Engineer: The target is a winged helix-turn-helix transcriptional regulator from Burkholderiales; the stretch used here may be one domain of it.
Target sequence: MATKKSNGELVVKGASSGNLTSLNNQQVAAQLHALAEQVQTGAIRGYEFKQTANSVSFTVDSADGKQRIIKKETVLSGLVRRQTDHVAQQPPAERRKVVKELAQEGLSQVEIAKRTLRSQKTISNDIQKLKDDGEL
Starting binder sequence: MSLEEKIKRAAAELYAAFYIGYGGDPEKAARMSESFKKQLLHLLENILNNPDKEVALSILRFVEELVSDLERIAEEAKRKLESQ

In silico complex, binder last:
């Protein structure tokens, strides 16, 4: 009578929807899982540890350098914050959407560059373009 | 097994993951594995010297989880090399 683990499986919701809608949602979820699995498939290239008195972060890059995982813990009085970022290199238009959101969250250009796999100069140019377009 | 011993073991086993990641370069993989071990052991030393015990314990737990993740990566790398 052993039950199988049902958690974590990708299950097509019963939205017996037109195939297009259900397939699109499932395709998006599969793409996110594949990116995470590529970094965790037993090949790593770059890494970085950073530490302060109340925080630690670990960064690892995929073998092709197009994906990055950043794991960070920050400890404050009464709050332990853990963050995991899965980063995939994106074309400029998609990258600028990410840059806009991270800038609005208050991240520095260095932190945004780290989370987009691009140089700080590229991010500075992105931010200027977003400001010129009225989006920041 | 102590966290220090787990770190040394995981770093040694990560050689396989660095080897695959650097295109089969054994000298680079060895350097990266040794550098990784030294940096993670230095991190552990800093944690153990942290005067704020609650911060130190929280970060220690985070490191234990990180080491477990690294062990899984190392096991997958070994599987890939053995299947070749």
């Amino acid at each position: 009578m052993a039950t199988k683990k049902s958690n974590g499986e990708l299950v097509v919701k019963g939205a017996s929807s037109g195939n297009l809608t259900s397939l699109n949602n499932q395709q998006v979820a599969a793409q996110l899982h594949a990116l995470a699995e590529q970094v965790q498939t037993g090949a790593i290239r770059g890494y970085e540890f950073k530490q302060t008195a109340n925080s630690v972060s670990f960064t690892v890059d995929s073998a092709d350098g197009k994906q990055r995982i950043i794991k960070k813990e920050t400890v404050l009085s009464g709050l332990v914050r853990r963050q995991t970022d899965h980063v995939a290199q994106q074309p400029p238009a998609e990258r600028r959407k990410v840059v806009k959101e991270l800038a609005q969250e208050g991240l520095s250009q260095v932190e945004i560059a780290k989370r987009t796999l691009r140089s700080q100069k590229t991010i500075s140019n992105d931010i200027q373009k977003l400001k010129d377009d009225g989006e920041l | 097994m102590s966290l220090e011993e787990k770190i040394k073991r995981a770093a040694a086993e990560l050689y396989a993951a660095f080897y695959i990641g650097y295109g089969g370069d054994p000298e680079k993989a060895a350097r990266m594995s040794e550098s990784f071990k030294k940096q993670l052991l230095h991190l552990l030393e800093n944690i153990l010297n942290n005067p704020d015990k609650e911060v130190a314990l929280s970060i220690l737990r985070f490191v234990e989880e990180l080491v477990s993740d690294l062990e899984r990566i190392a096991e997958e790398a070994k599987r890939k090399l053995e299947s070749q």
Both the complexes and the verdicts on binding are computed from models, not measured. The first variant puts tyrosine in place of Ile20, on the binder's first helix. How does it fare against the starting design?

Analyst: It is strongly disfavored by the calculation, so the starting design remains the baseline. There, the binder's Ile20 packs against the target's Ala43, a small residue in a loop. With tyrosine, the model settles on no reliable placement of the binder, so there are no new contacts to read. A likely reason is size: a bulky aromatic ring may not fit where isoleucine does.

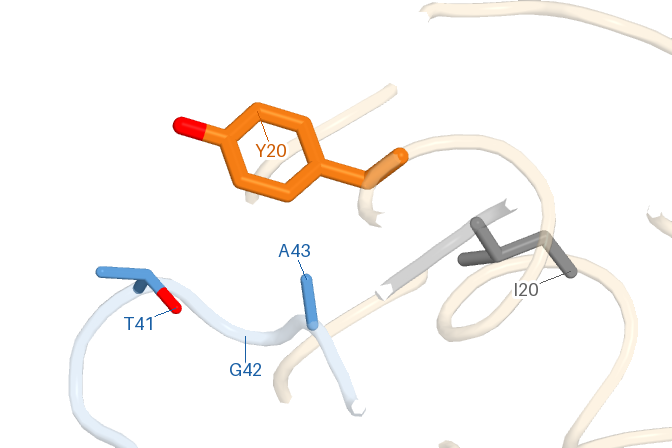
Close-up of tyrosine in place of Ile20, with the old side chain in gray, the new one in orange and the target's Thr41, Gly42 and Ala43 in blue. Each close-up shows one of several predicted models, with close polar atoms joined by dashes; the text counts only contacts that most of the models share.

Engineer: Next is glutamate in place of Gln39, on the second helix. What does the calculation say?

Analyst: This replacement is computed to be favorable, and it is carried forward: the baseline now has Glu39. The contacts at the position hardly explain the gain. Both glutamine and glutamate hydrogen-bond to the target's Tyr47 and pack on Tyr47 and Phe49. Elsewhere, the binder's Ile73 picks up packing on the target's Val39, while Asn46 loses its packing on Gln51. The visible difference is the negative charge, but the modelled contacts show no partner for it that would account for the result.

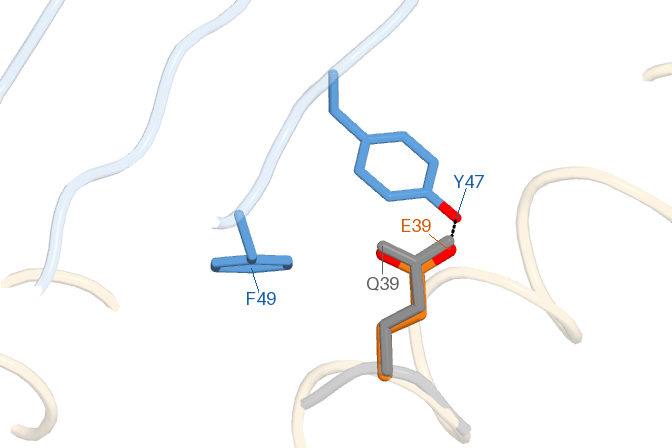
Close-up of glutamate in place of Gln39, with the target's Tyr47 and Phe49.

Engineer: With Glu39 in place, methionine replaces Leu14 on the first helix. Does that help or hurt?

Analyst: It is disfavored by the calculation, and the baseline keeps Leu14. This is a result that contact lists alone would not foretell. Leu14 sits at the margin of the interface, only just within reach of the target's Ile44, whereas methionine packs on that residue properly. The binder's Asn46 also regains packing on Gln51, but Ile73 loses its packing on Ile44. Part of the change may simply be one greasy contact traded for another; the contacts do not settle why the balance is unfavorable.

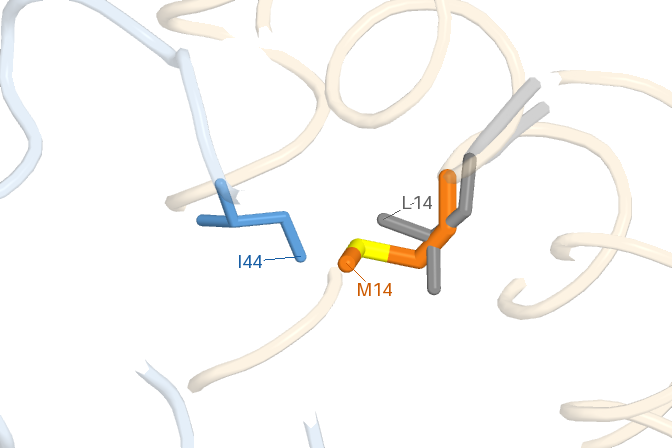
Close-up of methionine in place of Leu14, with the target's Ile44.

Engineer: Now the third helix, with alanine in place of Ser58.

Analyst: The calculation finds it neither better nor worse, so the baseline stays unchanged. Ser58 hydrogen-bonds to the target's Glu73. Alanine cannot do that with its side chain, and packs on the target's Val75 instead. The binder's Arg72 also gains a hydrogen bond to His33. Perhaps the new nonpolar contact offsets the lost polar one, which would make this position tolerant of either small residue.

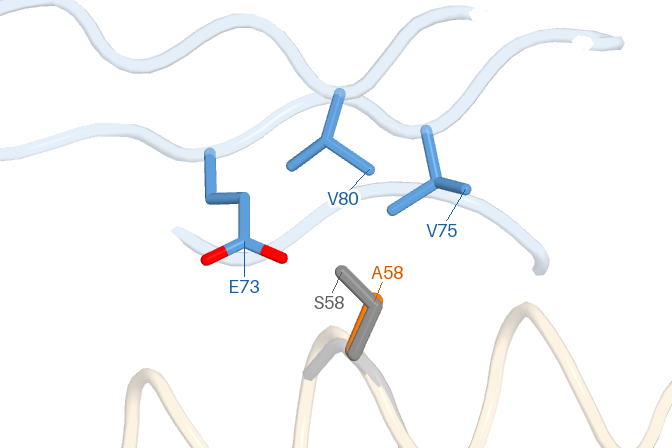
Close-up of alanine in place of Ser58, with the target's Glu73, Val75 and Val80.

Engineer: Back on the first helix, phenylalanine replaces Gly21. What is the result?

Analyst: The variant is computed to be strongly unfavorable, and Gly21 stays. Glycine has no side chain, and here it only skims the target's Ala43, Ile44, Arg45 and Ala63. Once phenylalanine is there, the binder no longer has a dependable modelled position. With so many target residues already close by, the probable problem is bulk: a large ring needs space that glycine leaves unused.

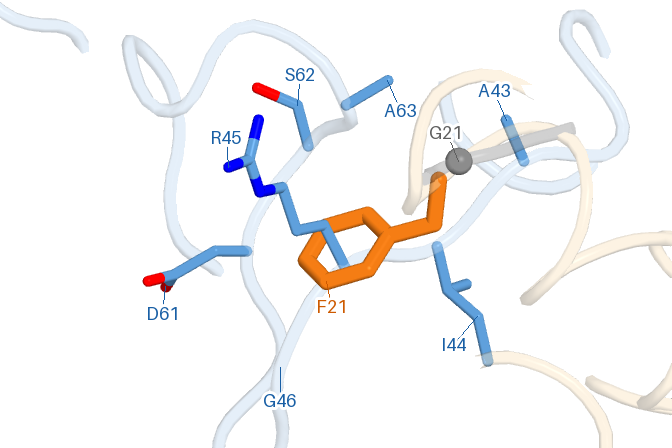
Close-up of phenylalanine in place of Gly21, the variant laid onto the earlier design's pose, with the target's Ala43, Ile44, Arg45, Gly46, Asp61, Ser62 and Ala63.

Engineer: Ala17 is on the same helix. What happens with valine there?

Analyst: Valine is strongly disfavored by the calculation, so the baseline keeps Ala17. That alanine packs on the target's Ile44, and the backbones of the two residues share a hydrogen bond. The valine variant yields no trustworthy arrangement to compare. Valine is just as nonpolar as alanine, so greasiness is not the issue; its extra size is the likelier one, at a point where the two chains run very close.

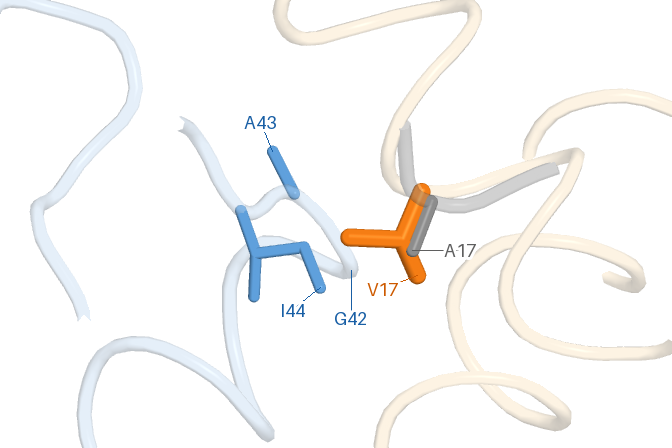
Close-up of valine in place of Ala17, the variant laid onto the earlier design's pose, with the target's Gly42, Ala43 and Ile44.

Engineer: On the third helix, glutamate takes the place of Asp69. Does the longer acid matter?

Analyst: Hardly: the variant comes out level with the baseline, which keeps Asp69. Aspartate forms a salt bridge with the target's Lys71 and packs on Leu35. Glutamate preserves the salt bridge and packs on Lys71, but gives up Leu35. A few contacts elsewhere also drop away: Glu39 with Phe49, Ile73 with Ile44, and Lys80 with Thr41. The retained negative charge opposite a lysine plausibly explains why either acid is acceptable.

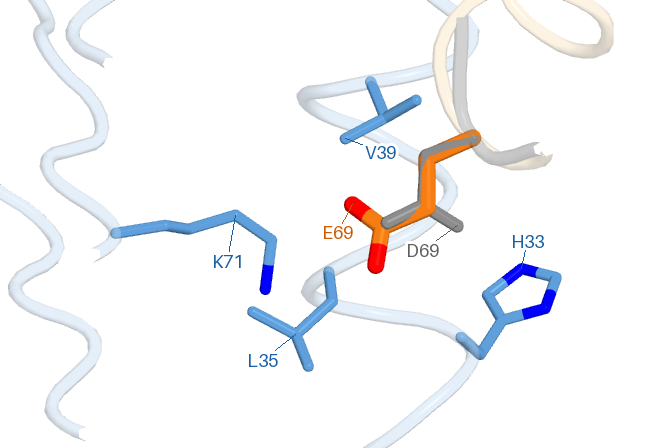
Close-up of glutamate in place of Asp69, with the target's His33, Leu35, Val39 and Lys71.

Engineer: One turn further along, glutamate replaces Leu70.

Analyst: That replacement is computed to be strongly unfavorable, and Leu70 is retained. Leu70 packs on the target's Phe58, a nonpolar aromatic residue. With glutamate, no convincing placement of the binder emerges. The natural inference is a mismatch in polarity, since a charged side chain is a poor companion for a greasy surface.

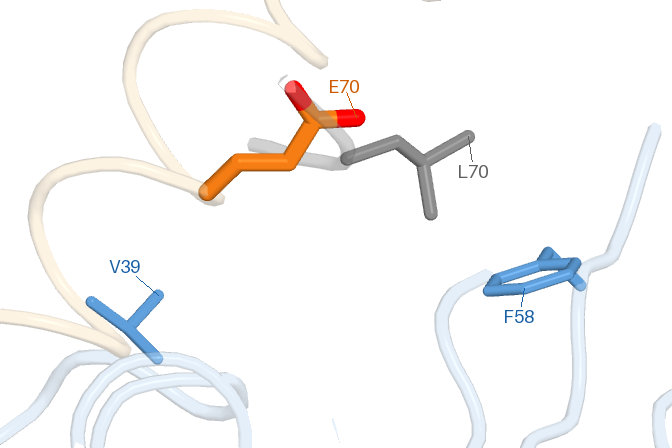
Close-up of glutamate in place of Leu70, the variant laid onto the earlier design's pose, with the target's Val39 and Phe58.

Engineer: Leu66 is on that helix too. What if glycine stands there?

Analyst: The calculation strongly disfavors it, leaving the baseline as it is. Leu66 also packs on the target's Phe58. Glycine takes away the whole side chain, and the modelled complex loses its definition. Losing that nonpolar contact probably matters, though glycine also tends to loosen helices, and this variant cannot separate the two effects.

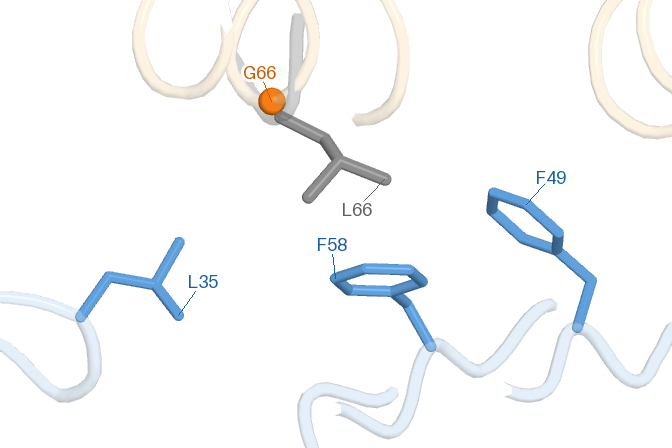
Close-up of glycine in place of Leu66, the variant laid onto the earlier design's pose, with the target's Leu35, Phe49 and Phe58.

Engineer: Returning to Ala17, the replacement this time is serine.

Analyst: Serine is computed to be about as favorable as alanine, so the baseline does not change. It keeps the packing and the backbone-to-backbone hydrogen bond with the target's Ile44, and its side chain adds a hydrogen bond to the backbone of Gly42. Asn46 gains packing on Gln51, while Glu39 loses Phe49 and Ile73 loses Ile44. Serine is only slightly larger than alanine, which may be why it is accepted here. The added hydrogen bond brings no predicted net gain.

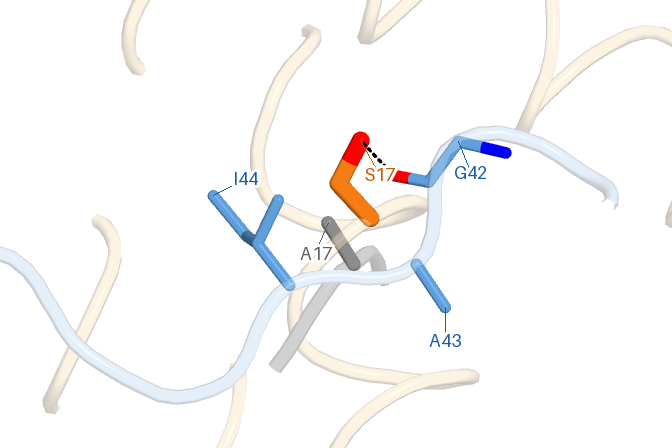
Close-up of serine in place of Ala17, with the target's Gly42, Ala43 and Ile44.

Engineer: Position 39 comes up again, with leucine in place of Glu39.

Analyst: It is strongly disfavored by the calculation, and Glu39 stays. Glutamate hydrogen-bonds to the target's Tyr47 and packs on Tyr47 and Phe49. Leucine packs on both and on Phe58 as well, but it cannot form the hydrogen bond, and the binder shifts to a different pose. The likely lesson is that a polar group is needed beside Tyr47, and that extra greasy contact does not replace it.

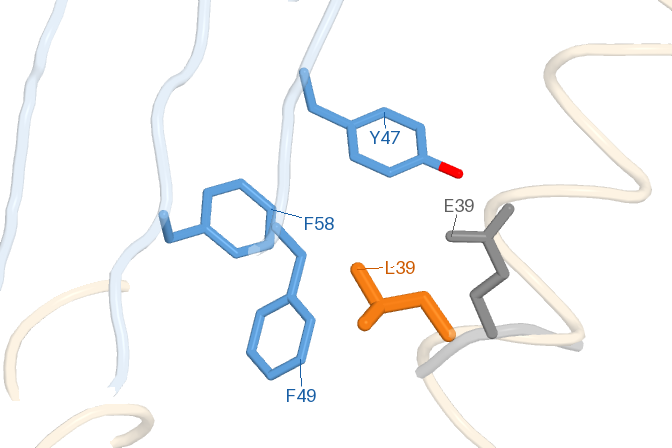
Close-up of leucine in place of Glu39, the old binder laid onto the new pose, with the target's Tyr47, Phe49 and Phe58.

Engineer: Also on the second helix, tyrosine replaces Phe36, which adds just a hydroxyl group.

Analyst: Even so, the variant is computed to be strongly unfavorable, and the baseline keeps Phe36. That phenylalanine packs on the target's Tyr47, Phe49 and Phe58, and its backbone hydrogen-bonds to Tyr47. With tyrosine, the model no longer commits to a binding arrangement. The ring itself is retained, so the added polar hydroxyl is the probable culprit among these aromatic neighbors.

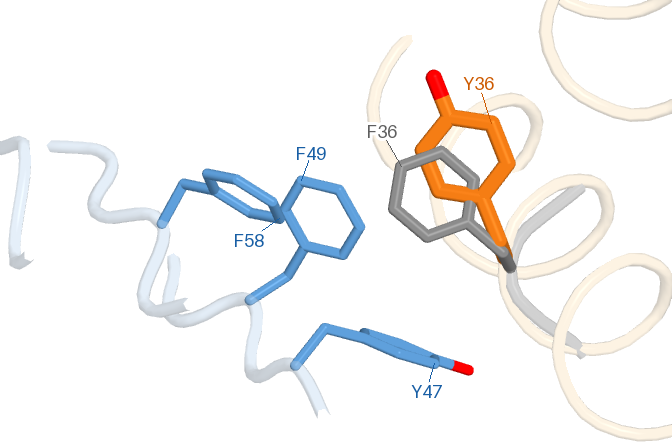
Close-up of tyrosine in place of Phe36, the variant laid onto the earlier design's pose, with the target's Tyr47, Phe49 and Phe58.

Engineer: In the loop between the second and third helices, glutamine replaces Asn50.

Analyst: This one is strongly disfavored by the calculation, so Asn50 remains. Its side chain hydrogen-bonds to the backbone of the target's Ala53. Glutamine carries the same amide group on a longer chain, yet the complex is no longer modelled with any certainty. Since the chemistry is shared, length is the likely difference.

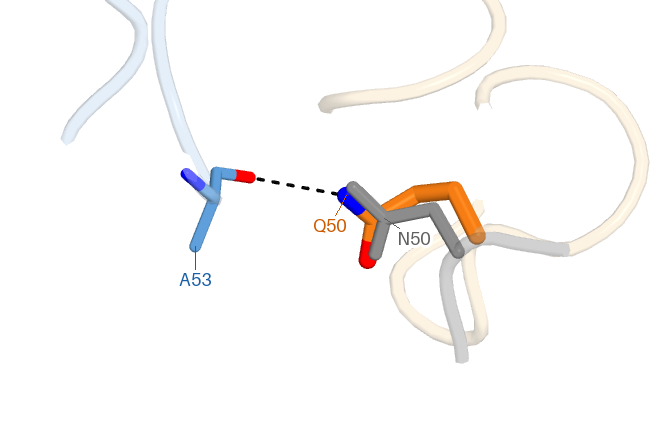
Close-up of glutamine in place of Asn50, with the target's Ala53.

Engineer: And threonine in place of Ala17?

Analyst: Threonine is computed to be strongly unfavorable, and Ala17 stays once more. It still packs on the target's Ile44, but the backbone-to-backbone hydrogen bond disappears. Nearby, Tyr22 exchanges a hydrogen bond to the backbone of Gly46 for one to the backbone of Arg45, while Ile73 loses Ile44 and Glu76 loses Gly42. Threonine has serine's hydroxyl and valine's bulk, and it fares like valine, which points again to size.

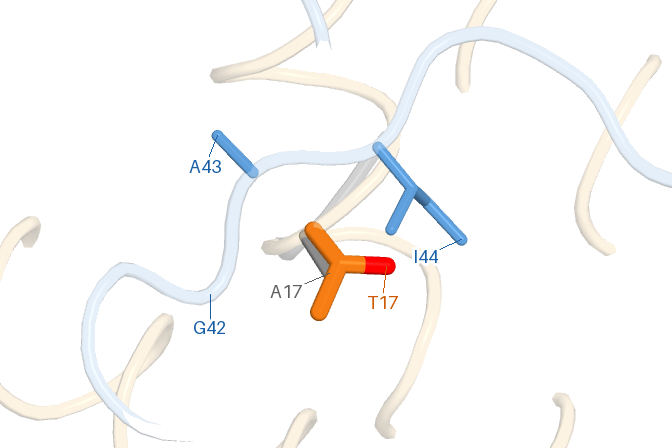
Close-up of threonine in place of Ala17, with the target's Gly42, Ala43 and Ile44.

Engineer: Tyr22 is near the end of the first helix. How does histidine do there?

Analyst: Histidine is favored by the calculation and joins Glu39 in the baseline. Tyr22 packs on the target's Arg45 and hydrogen-bonds to the backbone of Gly46. Histidine keeps the packing but hydrogen-bonds to the backbone of Arg45 instead. Leu43's backbone gains a hydrogen bond to Gln51 and Asn46 packs on Gln51, while Ser35 loses its hydrogen bond to Tyr47 and Glu39 its packing on Phe49. Histidine may suit the spot as a smaller aromatic that can still hydrogen-bond, but the mixed changes leave the cause open.

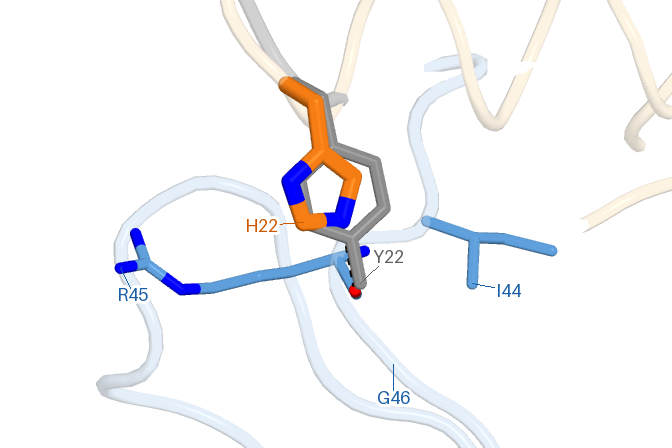
Close-up of histidine in place of Tyr22, with the target's Ile44, Arg45 and Gly46.

Engineer: On the third helix, histidine also replaces Ile59. What is the verdict?

Analyst: It is computed to be favorable, and the baseline takes it up. Ile59 packs on the target's Asn54, Ser55 and Val56, and its backbone hydrogen-bonds to Glu73. Histidine keeps that backbone bond and the packing on Ser55 and Val56. It gives up Asn54, but its side chain gains hydrogen bonds to Glu73 and to the backbone of Ser55, as well as packing on Glu73. The probable advantage is polarity: histidine can answer polar groups that isoleucine cannot.

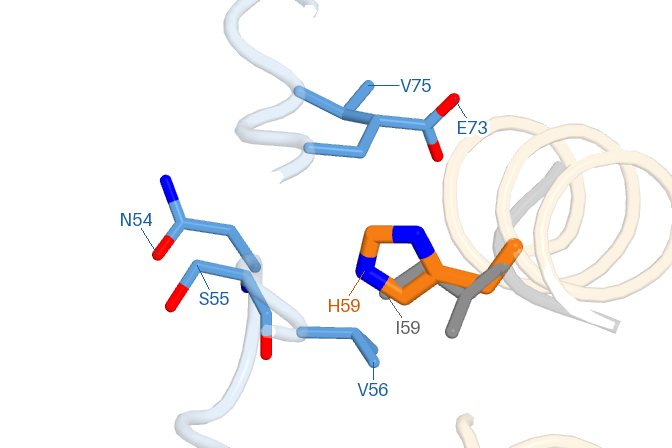
Close-up of histidine in place of Ile59, with the target's Asn54, Ser55, Val56, Glu73 and Val75.

Engineer: Which design stands at the end, and how does it compare with the start?

Analyst: The best design carries Glu39, His22 and His59 together. It is strongly favored over the starting design by the calculation, with a confidently modelled interface.
Final binder sequence: MSLEEKIKRAAAELYAAFYIGHGGDPEKAARMSESFKKELLHLLENILNNPDKEVALSHLRFVEELVSDLERIAEEAKRKLESQ

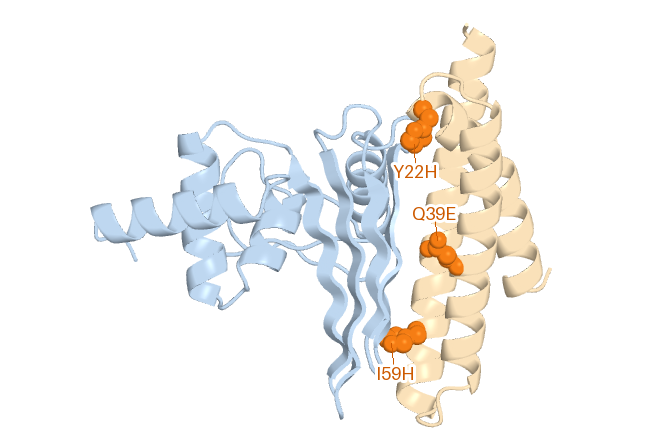
The whole final complex, with the target in pale blue, the binder in pale orange and the side chains that differ from the start as orange spheres.

Engineer: So what does this target want from a binder?

Analyst: The predictions favor a greasy core with polar groups placed around it. Phe36, Leu66 and Leu70 on the binder meet the target's Phe58, and they should stay nonpolar. Beside the target's Ile44, position 17 needs a small residue: alanine or serine, not valine or threonine. Large aromatics are best avoided at positions 20 and 21.

Position 39 needs a polar side chain that reaches the target's Tyr47, with glutamate preferred to glutamine and leucine a poor choice. Position 50 favors asparagine over the longer glutamine. An acid at 69 suits the target's Lys71, whether aspartate or glutamate, and position 58 accepts serine or alanine. Histidine is preferred to tyrosine at 22 and to isoleucine at 59, where it can meet Glu73. Finally, a added contact is no guarantee: methionine at 14 gains one and is still disfavored.